Student: The target is a Microbacteriaceae metalloprotease, possibly just one domain: MKVTVTRHGGFAGITRTWTVDIDDLPDAAQWRKLVDSLPWDSPASAPQPDRFVYNVTCNQRRAVLPEEHLTDDWRRLISLVQGEPQPPRR

The starting nanobody, numbered sequentially, is: QVQLVEYGGGSVQAGGYLRLSCVASGSTSSISISGWYRQAPGKERELVASITPGGKTIYADSVKGRFTISRDNAKNTVYLQMNSLKPEDTAVYYCAAESDSVDSSRYWGQGTQVTVSS

The two are predicted to dock like this:
């Protein structure tokens, strides 16, 4: 199960992309459960100028997420895919 | 949190050179993209140069061939070598950085003045 995160906007408008195969992780079952519980295909909000927009894909599922509208569960998944430390809850 | 401090600004005659440096401190391990912006009086802030962790560079057309961005990861320092300076390069130069963290993703320095006289 491959999850891809693409971040658009920010400094110089540079696009960055990260990918992880969840099945290669020690906690694969926990992360698959998170992916399956997320609200994929939610209506997109209008992006704010000078903010990041995250595109998250997993198989046929897609989400477009302005940074200001990220939930804790989305932040957990994005940070995992980026290889970043898990963020504190908000 | 990341703090950025610019060094190396000043006054120089047209045709001269300057080297700016930007030193990052704090939680610098998550910094991914760094670069330089400038703002002349009465104008909007514009991108000058940027550099990715893999070393890919982007330059404004007005500075291509004259300016070079580079990075020293051991010193958490990003440089801008400015050659063949023109009066049009006169501006406040700002260091900027982006982080991969979803919570604190962009940082700016306070700026350093560059003045090029004819």
């Amino acid at each position: 199960m491959k999850v891809t995160v693409t971040r658009h906007g920010g400094f110089a408008g540079i696009t960055r992309t990260w990918t992880v195969d969840i099945d290669d992780l020690p906690d694969a079952a926990q992360w698959r459960k998170l992916v399956d519980s997320l609200p994929w295909d939610s209506p997109a909000s209008a992006p704010q100028p000078d903010r990041f927009v995250y595109n998250v894909t997993c198989n046929q599922r897609r989400a477009v997420l302005p940074e200001e509208h990220l939930t804790d569960d989305w932040r957990r998944l994005i940070s995992l895919v980026q290889g970043e430390p898990q963020p504190p809850r908000r | 949190q990341v703090q950025l401090v610019e060094y190396g600004g000043g006054s120089v005659q047209a045709g001269g050179y300057l080297r700016l440096s930007c030193v990052a401190s704090g939680s610098t391990s998550s910094i991914s993209i760094s670069g330089w912006y400038r703002q002349a009086p009465g104008k909007e802030r514009e991108l000058v140069a940027s550099i990715t962790p893999g070393g890919k560079t982007i330059y404004a057309d007005s500075v291509k061939g004259r300016f070079t961005i580079s990075r020293d990861n051991a010193k958490n320092t990003v440089y801008l070598q400015m050659n063949s300076l023109k009066p049009e390069d006169t501006a406040v130069y700002y260091c900027a950085a982006e982080s991969d963290s979803v919570d604190s993703s962009r940082y700016w320095g306070q700026g350093t003045q560059v003045t090029v006289s004819s």

Tutor: Every structure and outcome here is computed, with effects inferred by comparing predicted interfaces rather than measured.

Student: The binder's Ile33 packs against target Ile14 and Arg16, Ser34 grazes target Phe11, and Thr52 has no steady contact. Would I33A/S34T/T52I hold the target more firmly?

Tutor: Yes, more firmly, by prediction, so it becomes the parent. Ala33 packs against target Phe11 and Ile52 against Ile14, while Thr34 still grazes Phe11. Better nonpolar packing may explain this, though no substitution is isolated.

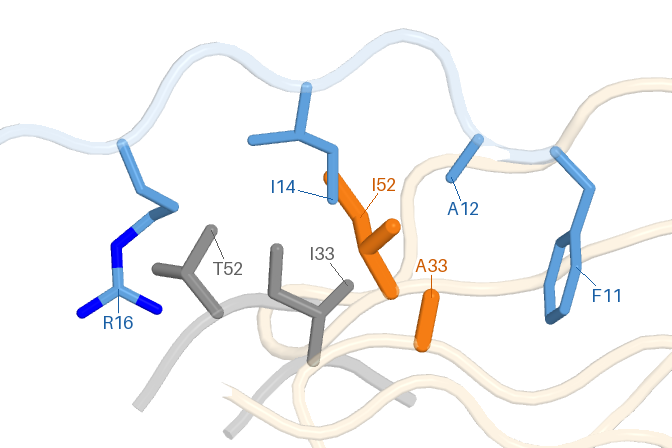
I33A and T52I near target Phe11, Ile14 and Arg16, with old side chains gray, new ones orange and target residues blue. Throughout, dashed lines are the polar contacts of just the one model drawn; only those that persist from model to model count as bonds in the text.

Student: In CDR3, Asp100 forms salt bridges with target Arg7 and Arg16, Val102 packs against target Tyr54, Arg75, Ile78 and Ser79, and Asp103 barely reaches the target. Does D100K/V102P/D103L bind more tightly?

Tutor: No; predicted binding is far weaker, without a reliable pose. Lysine probably repels the arginines, and proline may distort the loop.

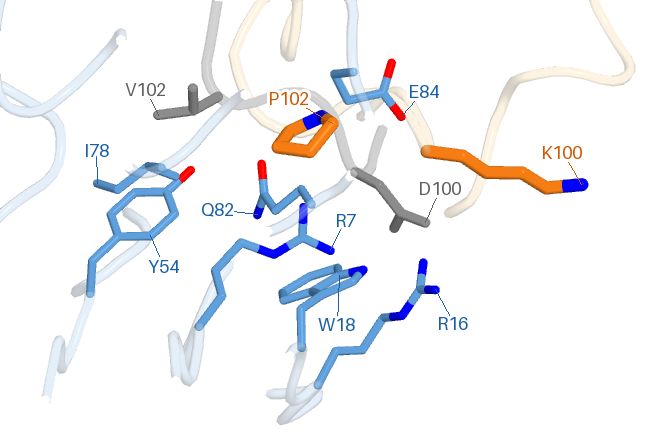
D100K and V102P near target Arg7, Arg16, Tyr54 and Ile78.

Student: Ser101 brushes target Gln82 and Glu84, Ser105 rests on target Phe52, and Arg106 bonds to target Glu67 and the Asp50 backbone. Is binding preserved in S101R/S105R/R106M?

Tutor: No, the prediction drops sharply and the pose is uncertain. Methionine cannot make Arg106's polar bonds, and the new arginines may suit this arginine-rich surface poorly.

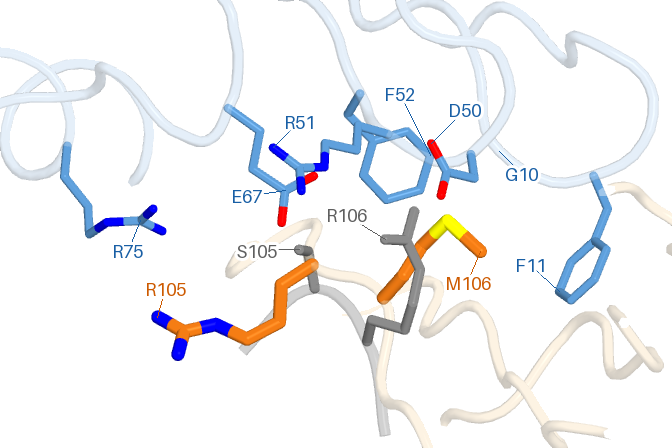
S105R and R106M near target Asp50, Phe52 and Glu67.

Student: Ser99's backbone bonds to target Arg7, beside the salt-bridging Asp100 and lightly engaged Ser101. Would S99G/D100T/S101G hold on more firmly?

Tutor: No, about as firmly in the model, so the parent stays. The backbone bonds persist, and Thr100 hydrogen-bonds to target Arg16, suggesting that a negative charge is not essential here.

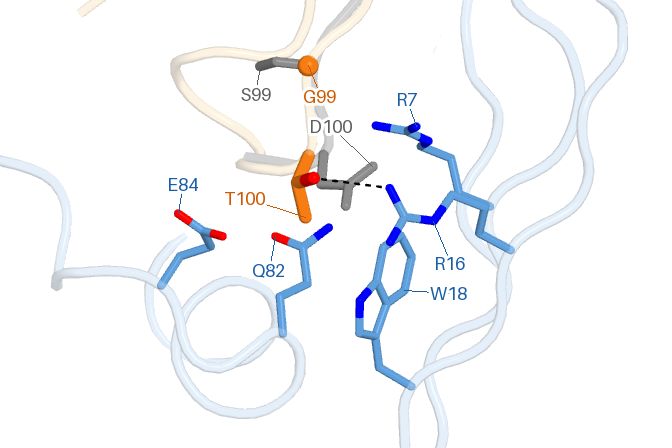
S99G and D100T near target Arg7, Arg16 and Trp18.

Student: CDR2's Ile52 and Ile58 pack against target Ile14 and Ala12 respectively, and Asp100 pairs with the arginines. Does I52T/I58Y/D100S bind more tightly?

Tutor: No; computed binding is much weaker, with no dependable pose. Lost packing at 52, crowding at 58 or lost salt bridges could each contribute.

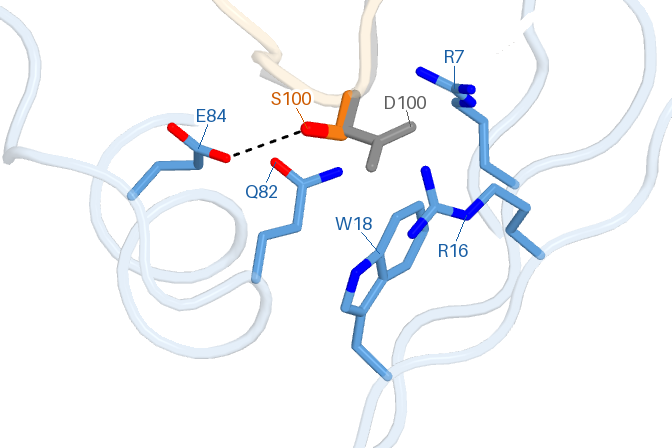
D100S near target Arg7, Arg16 and Trp18.

Student: Does binding survive I52S/S101G/R106K? The old residues meet target Ile14, Gln82 and Glu84, and Asp50 and Glu67, respectively.

Tutor: It is predicted to be reduced. Ser52 still touches target Ile14, with less nonpolar surface. Lys106 keeps the Asp50 bond and reaches Phe11, but loses the Glu67 salt bridge. Either loss might matter.

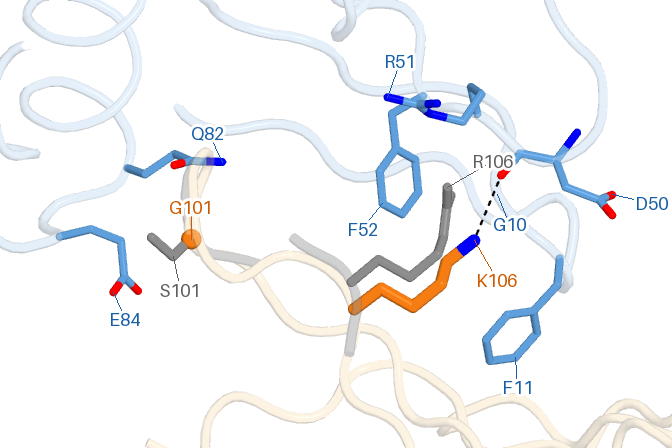
S101G and R106K near target Phe11, Asp50 and Gln82.

Student: Asp100 pairs with target Arg7 and Arg16 and leans on Trp18. Would D100K alone give a firmer hold?

Tutor: No, a far looser one is predicted, with no credible pose. This substitution suffices for the damage, presumably by putting positive charge between arginines.

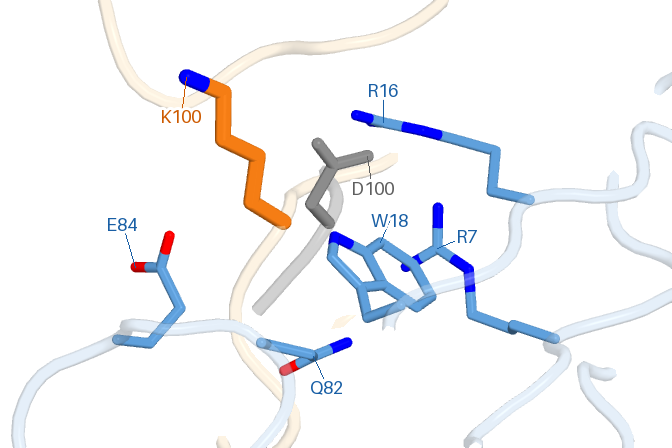
D100K near target Arg7, Arg16 and Trp18.

Student: Gly35 skims target Phe11, Ile58 contacts target Ala12, and Ser105 contacts target Phe52. Does G35S/I58L/S105T bind more tightly?

Tutor: No; modelled binding is weaker. Leu58 and Thr105 keep those partners. Ser35 packs against target Phe11, but the binder's Leu47 and Ser50 lose it, so the added side chain may displace the ring.

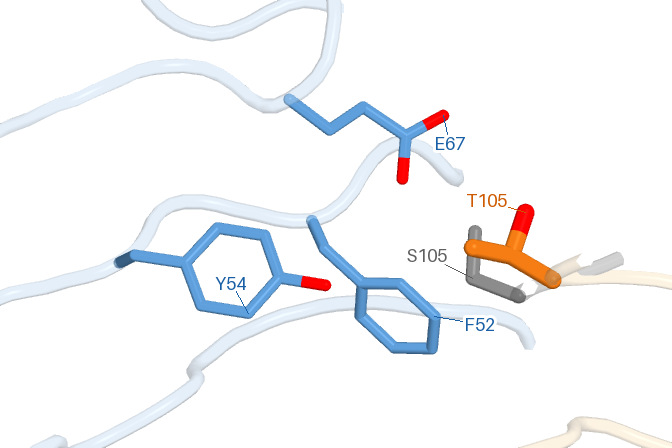
S105T near target Phe52, Tyr54 and Glu67.

Student: Ser50 packs against target Phe11, Ile52 against target Ile14, and Val102 against target Tyr54 and the helix around Ile78. Is binding preserved in S50D/I52Y/V102H?

Tutor: No, it is predicted to fall steeply, and no pose is convincing. Aspartate beside a phenyl ring is probably costly, and the larger residues may not fit.

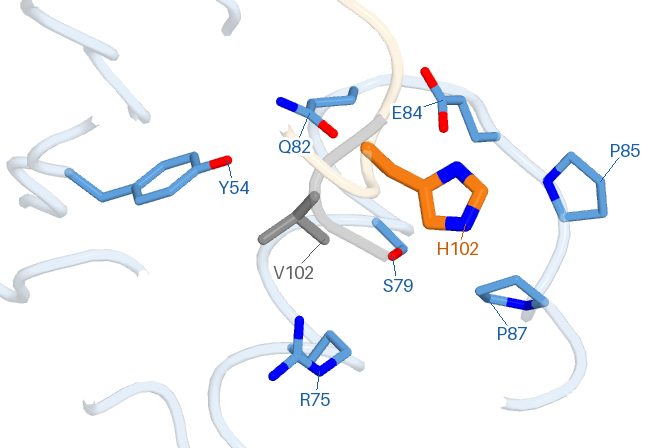
V102H near target Tyr54, Arg75 and Gln82.

Student: Glu98 packs against target Gly10, Phe11 and Phe52 and bonds to Phe11's backbone. Val102 meets the target helix, and Arg106 target Asp50 and Glu67. Would E98M/V102W/R106H grip more firmly?

Tutor: No, far less firmly by prediction, with no trustworthy pose. Methionine forfeits glutamate's hydrogen bond and tryptophan may be too bulky, but the causes cannot be separated.

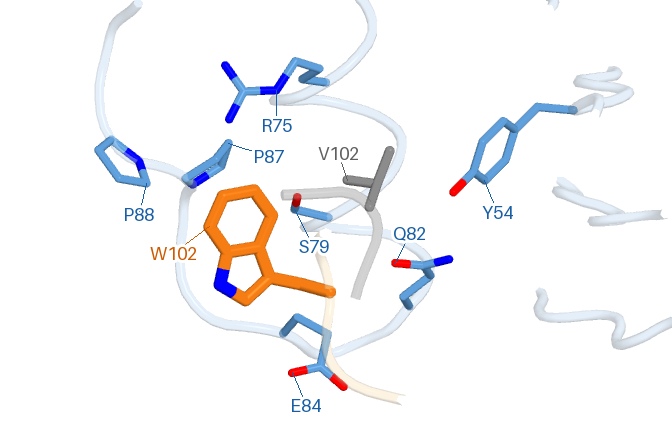
V102W near target Tyr54, Arg75 and Gln82.

Student: Ile58 packs against target Ala12. Does I58N bind more tightly?

Tutor: Yes, it is predicted to, and it becomes the parent. Asn58 has no steady target contact, so the contacts don't explain the gain.

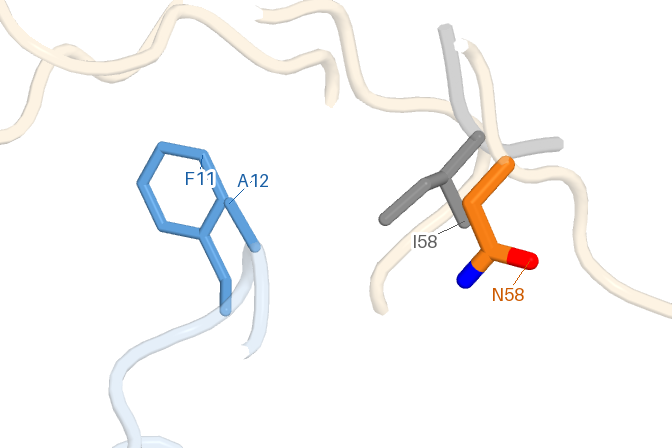
I58N near target Phe11 and Ala12.

Student: CDR1's Ser32 grazes target Arg7, Ile14 and Arg16, Asp100 pairs with those arginines, and Ser101 brushes target Gln82 and Glu84. Is binding preserved in S32D/D100K/S101E?

Tutor: No, predicted binding is greatly reduced. Asp32 gains salt bridges to both arginines, but Lys100 keeps only a backbone bond to target Gln82, which Glu101 merely grazes. The lysine is the likeliest cause.

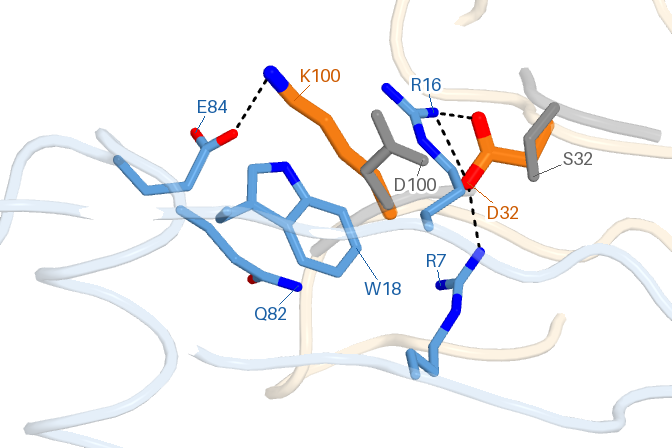
S32D and D100K near target Arg7 and Arg16.

Student: With Asn58 present, Asp100 still pairs with target Arg7 and Arg16. Would D100K alone hold more firmly in this parent?

Tutor: No, far less firmly in the model. Lys100 pairs with target Glu84 instead, and the binder's Val102 loses backbone bonds to the helix. The new salt bridge apparently cannot compensate.

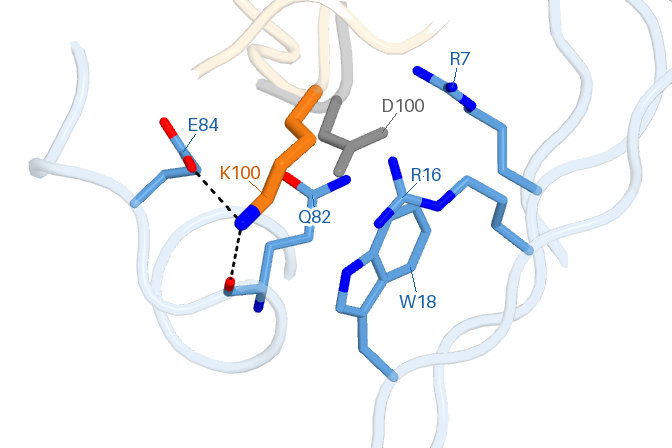
D100K near target Arg7, Arg16 and Glu84.

Student: Ser32 and Ser101 still make only glancing contacts, and Asp103 barely reaches target Arg75 and Ser79. Does S32D/S101E/D103L bind more tightly?

Tutor: Yes, predicted binding is tighter, making this the parent. Asp32 forms salt bridges with target Arg7 and Arg16, Glu101's backbone bonds to Arg7, and Leu103 packs against target Tyr54, Arg75, Ile78 and Ser79. Charge pairing and nonpolar packing plausibly both help. All three appeared earlier alongside D100K, which probably masked any benefit.

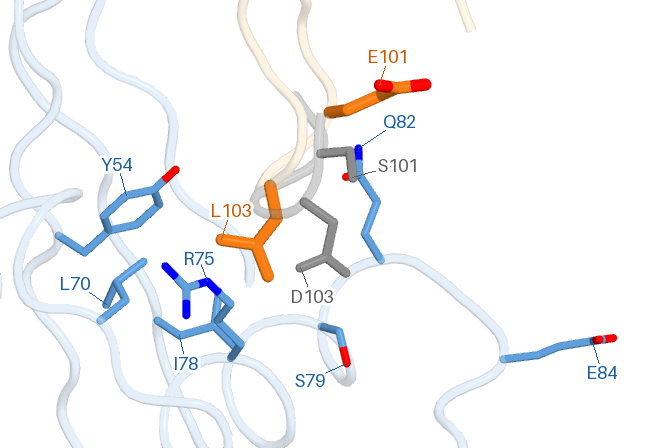
S101E and D103L near target Tyr54, Arg75, Ile78 and Ser79.

Student: Lys56 has no steady contact, Ser99's backbone bonds to target Arg7, and Ser105 rests on target Phe52. Is binding preserved in K56R/S99T/S105P?

Tutor: Preserved and improved, by prediction, so all three carry forward. Arg56 hydrogen-bonds to target Ala12's backbone, Thr99 keeps the Arg7 bond, and Pro105 has no steady contact. Packing around target Phe11 and Ile14 also increases. Arginine's reach may help, and proline may stiffen CDR3.

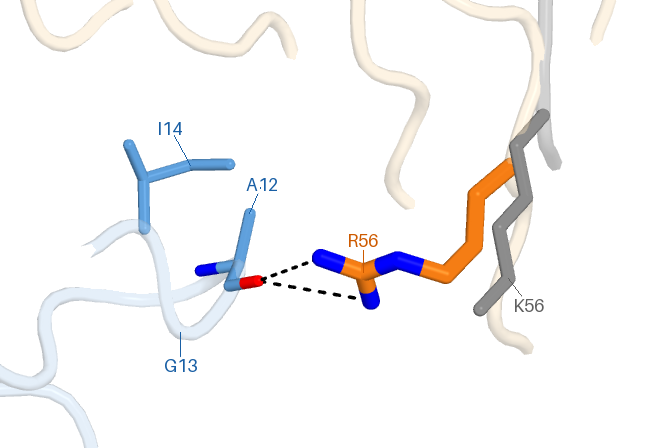
K56R near target Ala12, Gly13 and Ile14.

Student: Asp32 pairs with target Arg7 and Arg16, while Arg56 and Glu98 bond to the target backbone at Ala12 and Phe11 respectively. Would D32N/R56I/E98A hold more firmly?

Tutor: No, far less firmly is the prediction, with no reliable pose. Removing those salt bridges and hydrogen bonds together is the probable reason.

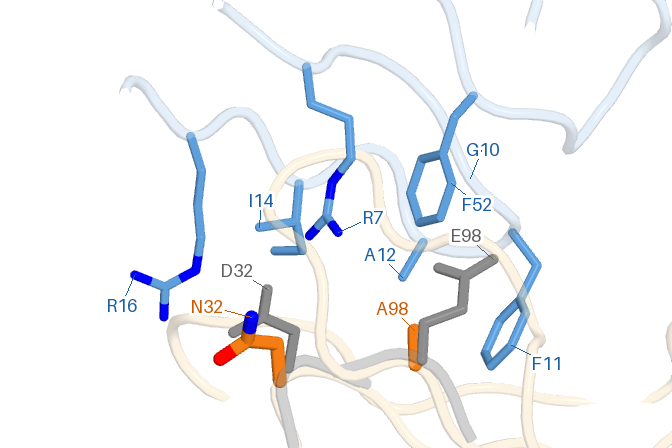
D32N and E98A, overlaid on the parent's pose, near target Arg7, Phe11 and Arg16.

Student: Which design comes out best?

Tutor: The one combining I33A/S34T/T52I, I58N, S32D/S101E/D103L and K56R/S99T/S105P. It has a confidently modelled interface and is predicted to bind far better than the start: QVQLVEYGGGSVQAGGYLRLSCVASGSTSSIDATGWYRQAPGKERELVASIIPGGRTNYADSVKGRFTISRDNAKNTVYLQMNSLKPEDTAVYYCAAETDEVLSPRYWGQGTQVTVSS

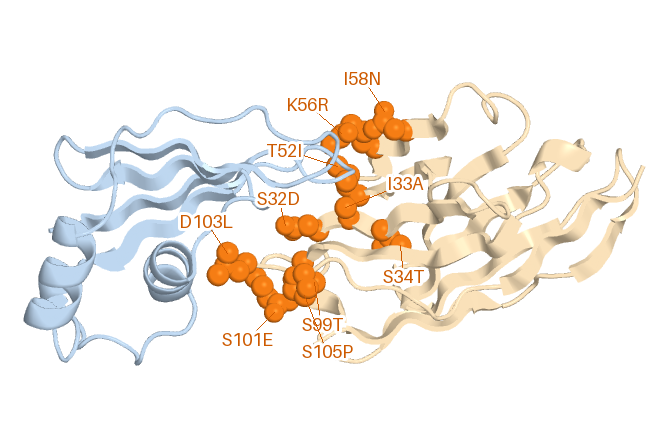
The final complex, with the target pale blue, the binder pale orange and changed side chains as orange spheres.

Student: What does this target want from a binder?

Tutor: The predictions favor close packing around target Phe11, supplied by the binder's Ala33, Tyr37, Leu47, Ser50, Ala96, Glu98 and Arg106, with nonpolar Ile52 against target Ile14. Glu98 and Arg56 hydrogen-bond to that target loop's backbone.

Target Arg7 and Arg16 favor acidic neighbors. Asp32 supplies the final salt bridges, while Asp100 ends up packing against Arg16; threonine at 100 was tolerated in one combination. Target Tyr54 and the helix around Ile78 suit aliphatic side chains such as Val102 and Leu103.

The clearest thing to avoid is lysine at 100. The predictions also disfavor rings at 102, a side chain at 35 and removing Glu98's polar group, though that evidence comes only from combined substitutions.